Q: What is the target, and where is the site?

A: It is a DUF2508 domain-containing protein from Bacillota, possibly one domain of it. The site is mostly helical, with some loop residues.

Target: MDEKVAFPAIIEELITNAKGNTQAFRSAIDKDDKLFLSGKQLAYYEVLLTIHNRLVSADEELKDYGLDICLEKEIL

Q: The starting antibody Fv is: VH: QVQLVQSGAEVKKPGASVKVSCKASGYNFLVVYIHWVRQAPGQRLEWMGDILPLLNEKGYNQKFKGRVTITRDTSASTAYMELSSLRSEDTAVYYCARQFFSQIDSWGQGTLVTVSS VL: DIVMTQSPLSLPVTPGEPASISCRSRQSPLHIDLKKHLAWYLQKPGQSPQLLIYKASNRASGVPDRFSGSGSGTDFTLKISRVEAEDVGVYYCFQNLLNSSTFGGGTKLEIK

The predicted pose of the binder on its target:
């Protein structure tokens, strides 16, 4: 019950936070901050890619999870 | 082990362009700055620009802005520097270099570009 | 723009003696403390530059402890406690700020 609602909501929050991190990266003016935020963005991408690949392996419909997107275009 | 392997030496005529490649291995190419630095014969090191590959963030030395273009291919872990409208004073060894943490810690082998009529 | 001035430009040294190299920045209109962004490189004859010191005073991995860096603000110093023949080359300071990076003019260290 809660998992059917919670898991798609968790994925949506991860995507939202990843896009927010891109905004933080664009706004940073210190190279150390840019390096940190770039590493953080890669982590979001890898987590979302892991979720994507597990859903595909389980024959799940990606659109039910909001992952019928190109992660490279949306997150990177 | 970190490696930066550059494309081979080039001979160009004035007015042409050159594109030097820098293939990275042994680290995560996407989240580390790559710098481009040149050195004309007998002269000081001269910073040209940099790139942070994941989000395609670039910086350029104003001296070269307009003639230099820095790009990357994320799937090939390769950075590129293209210098256009070549002149004889552009004859130099061109280096790519990796910044880890706060400073450059690894250099490519260098690419000699010779501009002659 | 930040201008990095090194002195001396040429430094002949007898083996076993100390050496000292200065790097000063001129910044207009701002006066940024470069300590976190200042590095020293050695370019040996025929080789690519190698990192010696980062963040003004930290030795890079594999760099002998006869090399030390100091300074803050706009004035920085590289010292070699006892120069060896392998230390011959050109020494550069380097500042690495966002949208601005600059090498100093270099100091050529030679054995007398």
């Amino acid at each position: 019950m809660d998992e059917k609602v919670a898991f798609p909501a968790i994925i949506e929050e991860l995507i939202t936070n990843a896009k927010g991190n891109t905004q933080a990266f664009r706004s940073a003016i210190d190279k150390d901050d840019k390096l940190f935020l770039s590493g953080k963005q890669l982590a979001y991408y890898e987590v979302l890619l892991t979720i994507h690949n597990r859903l595909v392996s389980a024959d799940e419909e990606l659109k039910d999870y909001g992952l019928d997107i190109c992660l490279e275009k949306e997150i990177l | 082990q970190v490696q930066l392997v550059q494309s081979g030496a080039e001979v160009k005529k004035p007015g042409a362009s050159v594109k030097v490649s820098c293939k990275a291995s042994g680290y995560n190419f996407l989240v580390v700055y790559i710098h481009w630095v040149r050195q004309a014969p007998g002269q000081r090191l001269e910073w040209m620009g940099d790139i942070l590959p994941l989000l395609n963030e670039k910086g350029y030395n104003q001296k070269f802005k307009g003639r230099v273009t820095i790009t990357r291919d994320t799937s090939a872990s390769t950075a590129y520097m293209e210098l256009s409208s070549l002149r004889s004073e552009d004859t130099a060894v061109y280096y790519c270099a990796r910044q880890f943490f706060s400073q450059i810690d690894s250099w490519g082998q260098g690419t000699l570009v010779t501009v002659s009529s | 723009d930040i201008v990095m001035t090194q002195s001396p430009l040429s430094l002949p040294v007898t083996p076993g003696e100390p050496a000292s190299i200065s790097c000063r920045s001129r910044q207009s209109p701002l006066h940024i403390d470069l300590k976190k962004h200042l590095a020293w490189y050695l370019q040996k004859p025929g080789q690519s530059p190698q990192l010696l010191i980062y963040k003004a005073s930290n030795r890079a991995s594999g760099v002998p402890d006869r090399f030390s860096g100091s300074g803050s603000g706009t004035d920085f110093t590289l010292k070699i406690s006892r120069v060896e023949a392998e230390d011959v080359g050109v020494y550069y300071c380097f500042q690495n700020l966002l949208n601005s990076s600059t090498f100093g003019g270099g100091t050529k260290l030679e054995i007398k």

How should I read the answers?

A: All structures and binding outcomes here are computed, not measured. Numbering is sequential along each chain. Binder residues are marked VH or VL; unmarked residues are the target's.

Q: VH Leu52 rests against Phe25, Lys34 and Ser38. In which direction does VH p.Leu52Asn push predicted binding?

A: Downward. The model cannot place this variant confidently. A polar amide probably suits Phe25's ring less than leucine does.

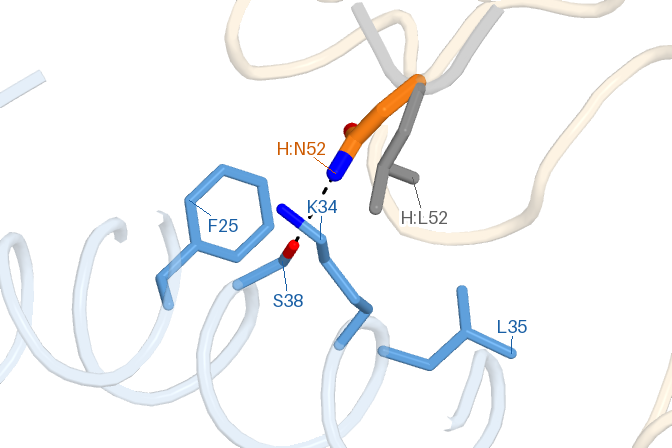
VH p.Leu52Asn near Phe25 and Lys34, with the old side chain gray, the new orange and target residues blue. Throughout, dashed lines are the polar contacts of just the one model drawn; some don't hold up in repeat predictions, and the text doesn't count them.

Q: VH Val31 contacts Ser38, Gly39 and Leu42; VH Tyr33, Lys31 and Leu35; VH Leu55, Phe25, Gln41 and Leu76. VH Phe101 grazes Asp32 and Leu35. VH p.Val31Phe, p.Tyr33Trp, p.Leu55Pro and p.Phe101Met: keep or toss?

A: Toss; predicted binding worsens, with no reliable pose. Larger rings may crowd the interface, or proline may distort the loop.

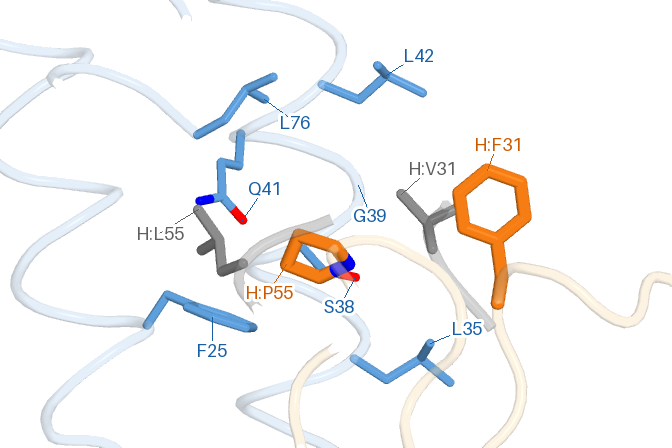
VH p.Leu55Pro and p.Val31Phe near Phe25, Leu35 and Leu42.

Q: I only have budget for variants that improve binding. VH Glu57 touches Phe25 and salt-bridges Lys34, VH Leu55 sits as before, VH Leu30 brushes Ser38 and Leu42, and VL His37 brushes Asp30. Does VH p.Leu30Trp, p.Leu55Ile and p.Glu57Arg with VL p.His37Leu qualify?

A: It doesn't; predicted binding drops sharply, and the pose is uncertain. Arginine facing the positive Lys34 is one suspect.

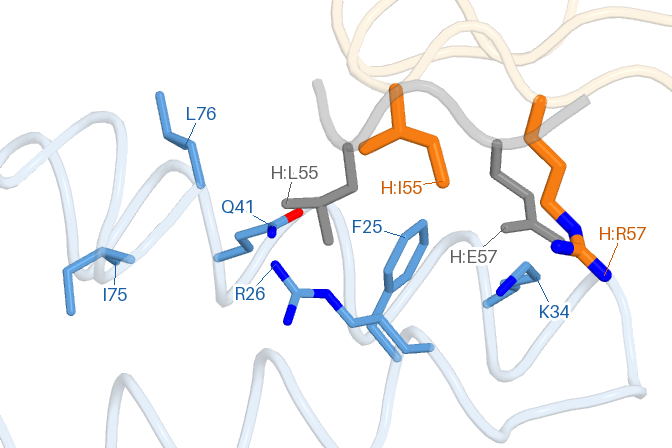
VH p.Leu55Ile and p.Glu57Arg near Phe25, Lys34 and Leu76.

Q: VH Gln103 has no steady target contact. Which way does VH p.Gln103Lys push predicted binding?

A: Strongly upward, making this the parent sequence. The lysine has no steady contact either, but VH Phe100 now packs against Leu35, and VH Phe101 against Asp32 and Leu35. The effect seems indirect, perhaps through repositioning CDR-H3.

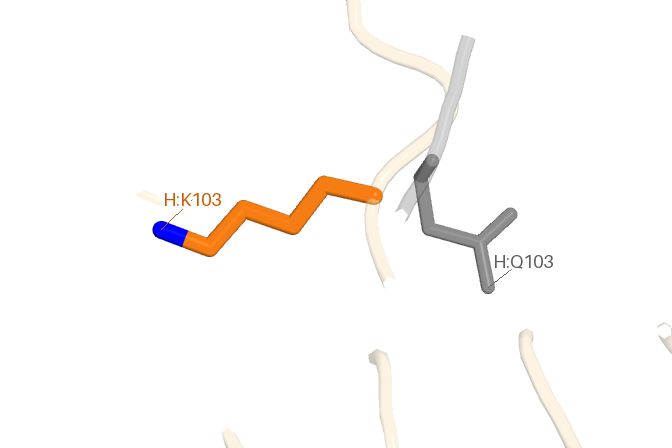
VH p.Gln103Lys, with no target residue close enough to draw.

Q: VH Glu57 lies against Phe25 and Lys34, pairing with the latter's charge. VH p.Glu57Val: keep or toss?

A: Toss; modelled binding is far worse, and no convincing pose emerges. Valine cannot form the salt bridge, which likely explains it.

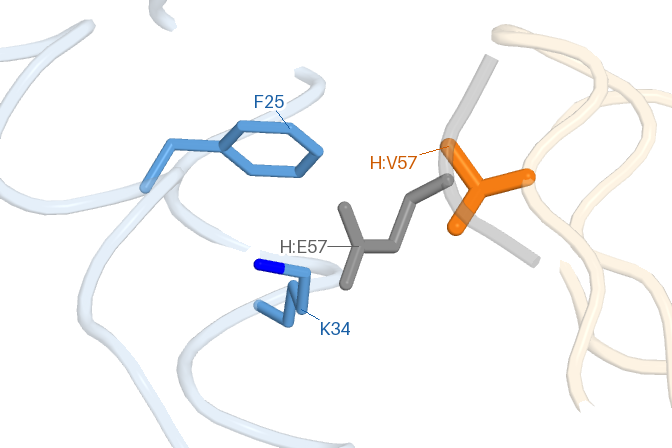
VH p.Glu57Val beside Phe25 and Lys34.

Q: VH Leu52 still meets Phe25, Lys34 and Ser38. Does VH p.Leu52Asn earn my budget on this parent sequence?

A: It doesn't; predicted binding falls steeply, without a dependable pose. The CDR-H3 mutation apparently cannot offset losing this nonpolar side chain.

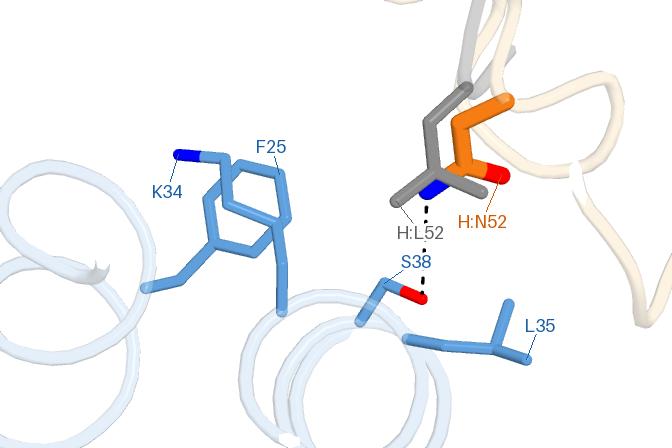
VH p.Leu52Asn beside Phe25, Lys34, Leu35 and Ser38.

Q: VH Leu55 touches Phe25, Gln41 and Leu76. Where does VH p.Leu55Met send predicted binding?

A: Upward, and this becomes the parent sequence. Methionine keeps those contacts and adds Thr22, probably because it reaches farther while staying nonpolar.

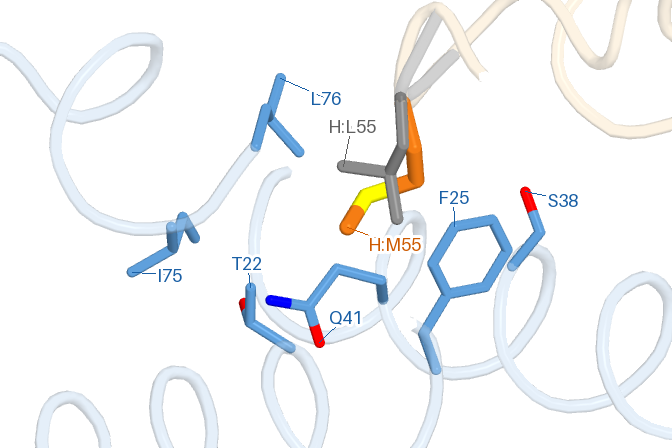
VH p.Leu55Met near Thr22, Phe25, Gln41 and Leu76.

Q: VH Tyr33 contacts Lys31 and Leu35, hydrogen-bonding to the former's backbone. VH Leu54 covers Gln41, Leu42 and Leu76, VH Ser102 hydrogen-bonds to Asp32, and VL Ser101 skims Lys31. VH p.Tyr33Trp, p.Leu54Asn and p.Ser102Lys with VL p.Ser101Glu: keep or toss?

A: Toss; predicted binding worsens greatly. VH Lys102 salt-bridges Asp30, VL Glu101 salt-bridges Lys31, and VH Asn54 hydrogen-bonds to Ser38. But the old hydrogen bonds, VH Leu54's packing and VL Lys36's bridge to Asp30 disappear. The new polar contacts seemingly cannot repay those losses.

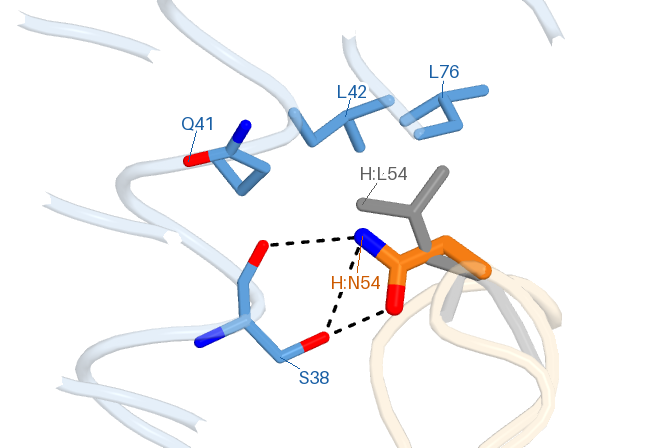
VH p.Leu54Asn near Ser38, Gln41, Leu42 and Leu76.

Q: VH Leu52 and VH Leu54 pack as before; VH Asn28 grazes Leu42, and VL Lys55 grazes Asp32. Does VH p.Asn28Leu, p.Leu52Ile and p.Leu54Lys with VL p.Lys55Gln qualify?

A: It doesn't; computed binding plunges, and placement is unreliable. A charge against Leu42 and Leu76 may be costly, though no mutation is isolated.

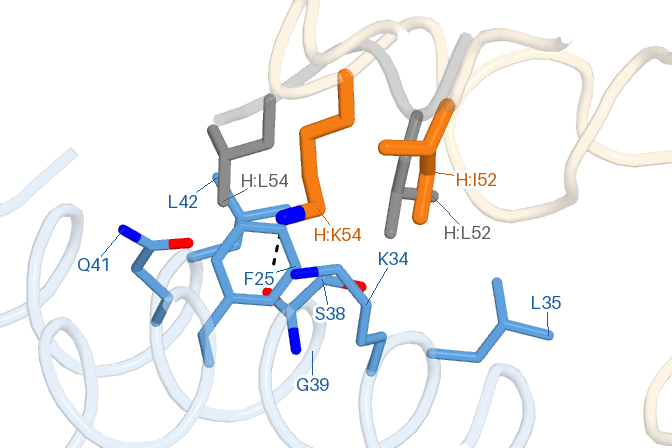
VH p.Leu54Lys and p.Leu52Ile near Phe25, Leu35 and Leu42.

Q: With VH Met55 present, VH Leu52 still contacts Phe25, Lys34 and Ser38. Which way does VH p.Leu52Asn move predicted binding?

A: Downward. Asparagine retains only Phe25. VH Met55 gains Arg26, but VH Glu57's packing on Lys34 and VL Lys36's bridge to Asp30 go, suggesting that leucine also steadies the wider interface.

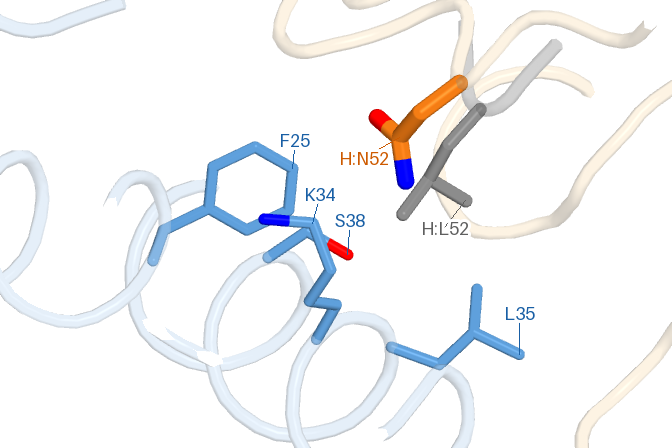
VH p.Leu52Asn with Phe25, Lys34, Leu35 and Ser38.

Q: VH Met55 touches Thr22, Phe25, Gln41 and Leu76. VH p.Met55Glu: keep or toss?

A: Toss; predicted binding is much worse. Glutamate hydrogen-bonds to Ser38 but loses Thr22 and Leu76. Burying a charge beside Phe25 probably costs more than that bond returns.

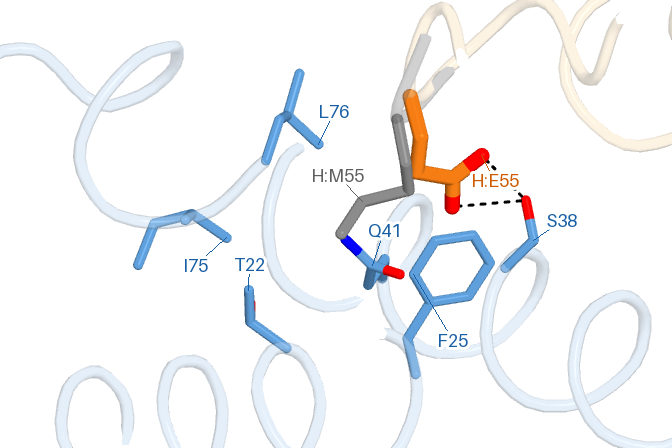
VH p.Met55Glu near Thr22, Phe25, Ser38 and Leu76.

Q: VL Ile32 makes no lasting target contact. Does VL p.Ile32Ser qualify?

A: It doesn't; predicted binding is about flat, so the parent sequence stays. Serine makes no lasting contact either, and a new bridge from VH Glu57 to Arg26 brings no evident benefit.

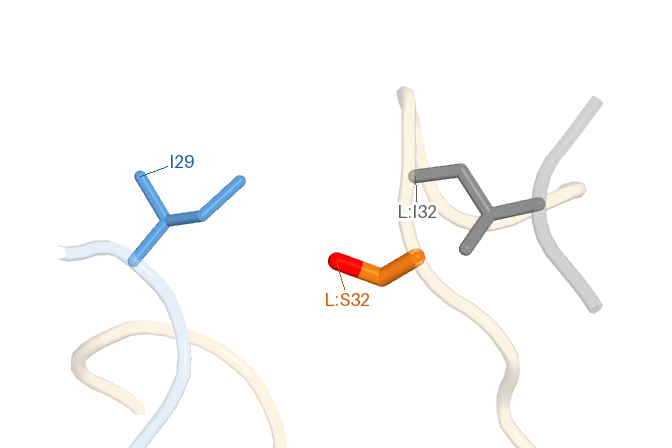
VL p.Ile32Ser near Ile29, with the old binder laid onto the new pose.

Q: Again, VH Leu52 lies on Phe25, Lys34 and Ser38. Where does VH p.Leu52Gly push predicted binding?

A: Far downward, with no trustworthy pose. Removing the side chain probably leaves a cavity and loosens CDR-H2.

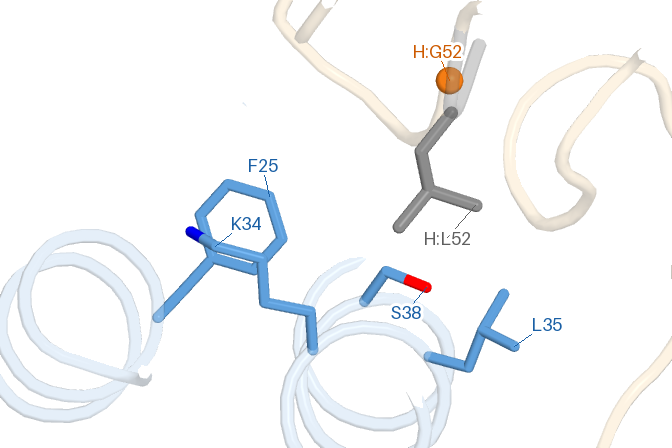
VH p.Leu52Gly near Phe25, Lys34, Leu35 and Ser38.

Q: VH Leu52 and VH Met55 share Phe25, while VL Leu30 and VL His31 lack steady contacts. VH p.Leu52Asn and p.Met55Leu with VL p.Leu30Pro and p.His31Asp: keep or toss?

A: Toss; modelled binding worsens. VH Asn52 holds only Phe25, and VH Leu55 trades Thr22 and Gln41 for Ser38. The asparagine alone already lowers the prediction, so the VL mutations cannot be judged.

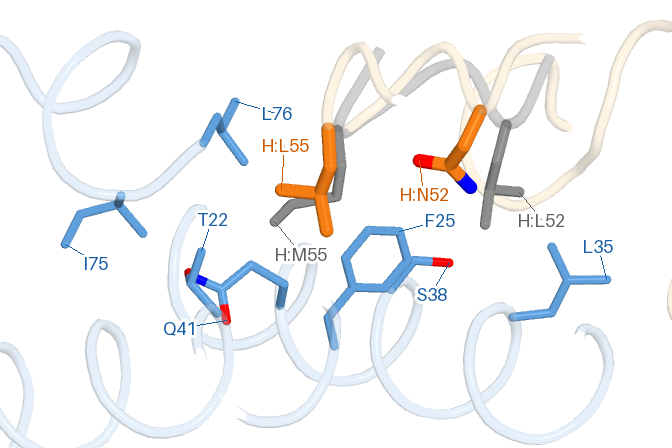
VH p.Met55Leu and p.Leu52Asn near Thr22, Phe25 and Ser38.

Q: VH Val32 skims Leu35, VH Leu52 keeps its usual partners, and VH Pro53 and VL Leu30 have none that last. Does VH p.Val32Ser, p.Leu52Ile and p.Pro53Val with VL p.Leu30Pro qualify?

A: It qualifies; predicted binding goes up, and all are carried into the parent sequence. VH Ile52 touches Phe25, Lys34 and now Leu35. VH Val31 shifts from Ser38 and Leu42 onto Leu35, while VH Leu30 takes up Leu42. Better nonpolar packing may explain it, but no single mutation earns the credit.

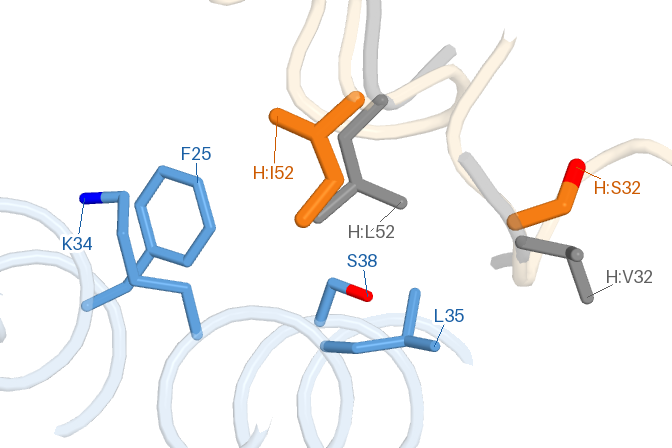
VH p.Leu52Ile and p.Val32Ser near Phe25, Lys34 and Leu35.

Q: VH Asp50 salt-bridges Lys31, which VL Asn96 hydrogen-bonds. VH Leu54 covers Gln41, Leu42 and Leu76; VH Phe101 covers Asp32, Leu35 and Phe36. Which way do VH p.Asp50Tyr, p.Leu54Pro and p.Phe101Asp with VL p.Asn96Ile push predicted binding?

A: Steeply downward, leaving the pose unresolved. Depriving Lys31 of polar partners and putting an acid near Asp32 could both contribute.

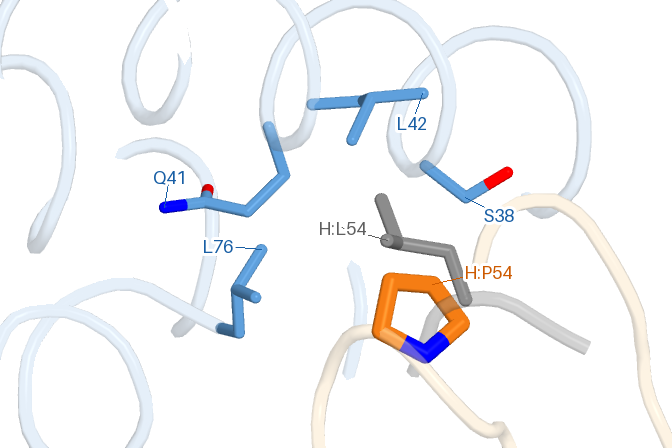
VH p.Leu54Pro near Gln41, Leu42 and Leu76.

Q: VH Val31 meets Leu35 and Gly39, VH Ser32 brushes Leu35, VH Glu57 touches Phe25 and bridges Lys34, and VL Pro29 has no steady contact. VH p.Val31Ile, p.Ser32Tyr and p.Glu57Leu with VL p.Pro29Leu: keep or toss?

A: Toss; predicted binding is far worse, with no settled pose. Losing the Lys34 bridge is a plausible cause, as with VH p.Glu57Val.

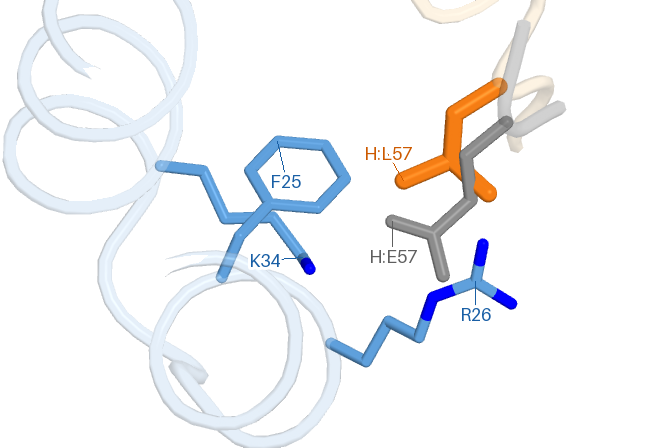
VH p.Glu57Leu near Phe25, Arg26 and Lys34.

Q: Which design is best overall?

A: The one carrying VH p.Val32Ser, p.Leu52Ile, p.Pro53Val, p.Leu55Met and p.Gln103Lys with VL p.Leu30Pro. It is predicted to bind far better than the start, with a confidently modelled interface.

Its sequence is: VH: QVQLVQSGAEVKKPGASVKVSCKASGYNFLVSYIHWVRQAPGQRLEWMGDIIVLMNEKGYNQKFKGRVTITRDTSASTAYMELSSLRSEDTAVYYCARQFFSKIDSWGQGTLVTVSS VL: DIVMTQSPLSLPVTPGEPASISCRSRQSPPHIDLKKHLAWYLQKPGQSPQLLIYKASNRASGVPDRFSGSGSGTDFTLKISRVEAEDVGVYYCFQNLLNSSTFGGGTKLEIK

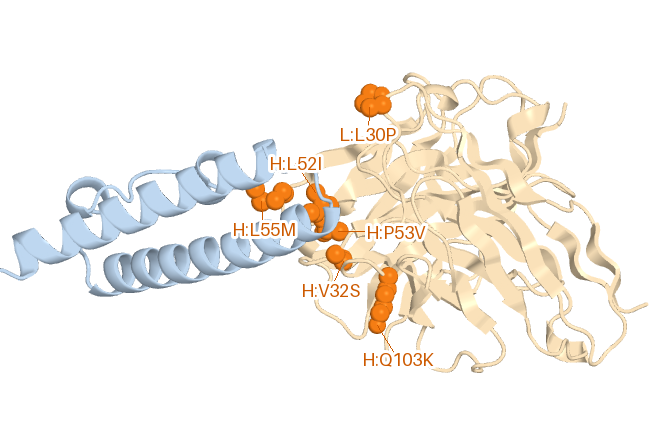
The final complex, with the target pale blue, the binder pale orange and side chains differing from the start as orange spheres.

Q: What does this target want from a binder?

A: The predictions favor nonpolar cover for Phe25, Leu35, Leu42 and Leu76: leucine or isoleucine at VH 52, leucine at VH 54, methionine at VH 55, and support from VH Val31 and VH Phe101. They favor lysine at VH 103, apparently indirectly.

The target's charges are met by VH Glu57 at Lys34, VH Ser102 at Asp32, and VH Asp50, VH Tyr33, VH Gln99 and VL Asn96 around Lys31, where VL Leu98 also packs.

The predictions argue against asparagine or glycine at VH 52, glutamate at VH 55, and removing the acid at VH 57. Replacing VH Leu54 or Lys31's partners also looks unfavorable, though that evidence comes only from combined mutations.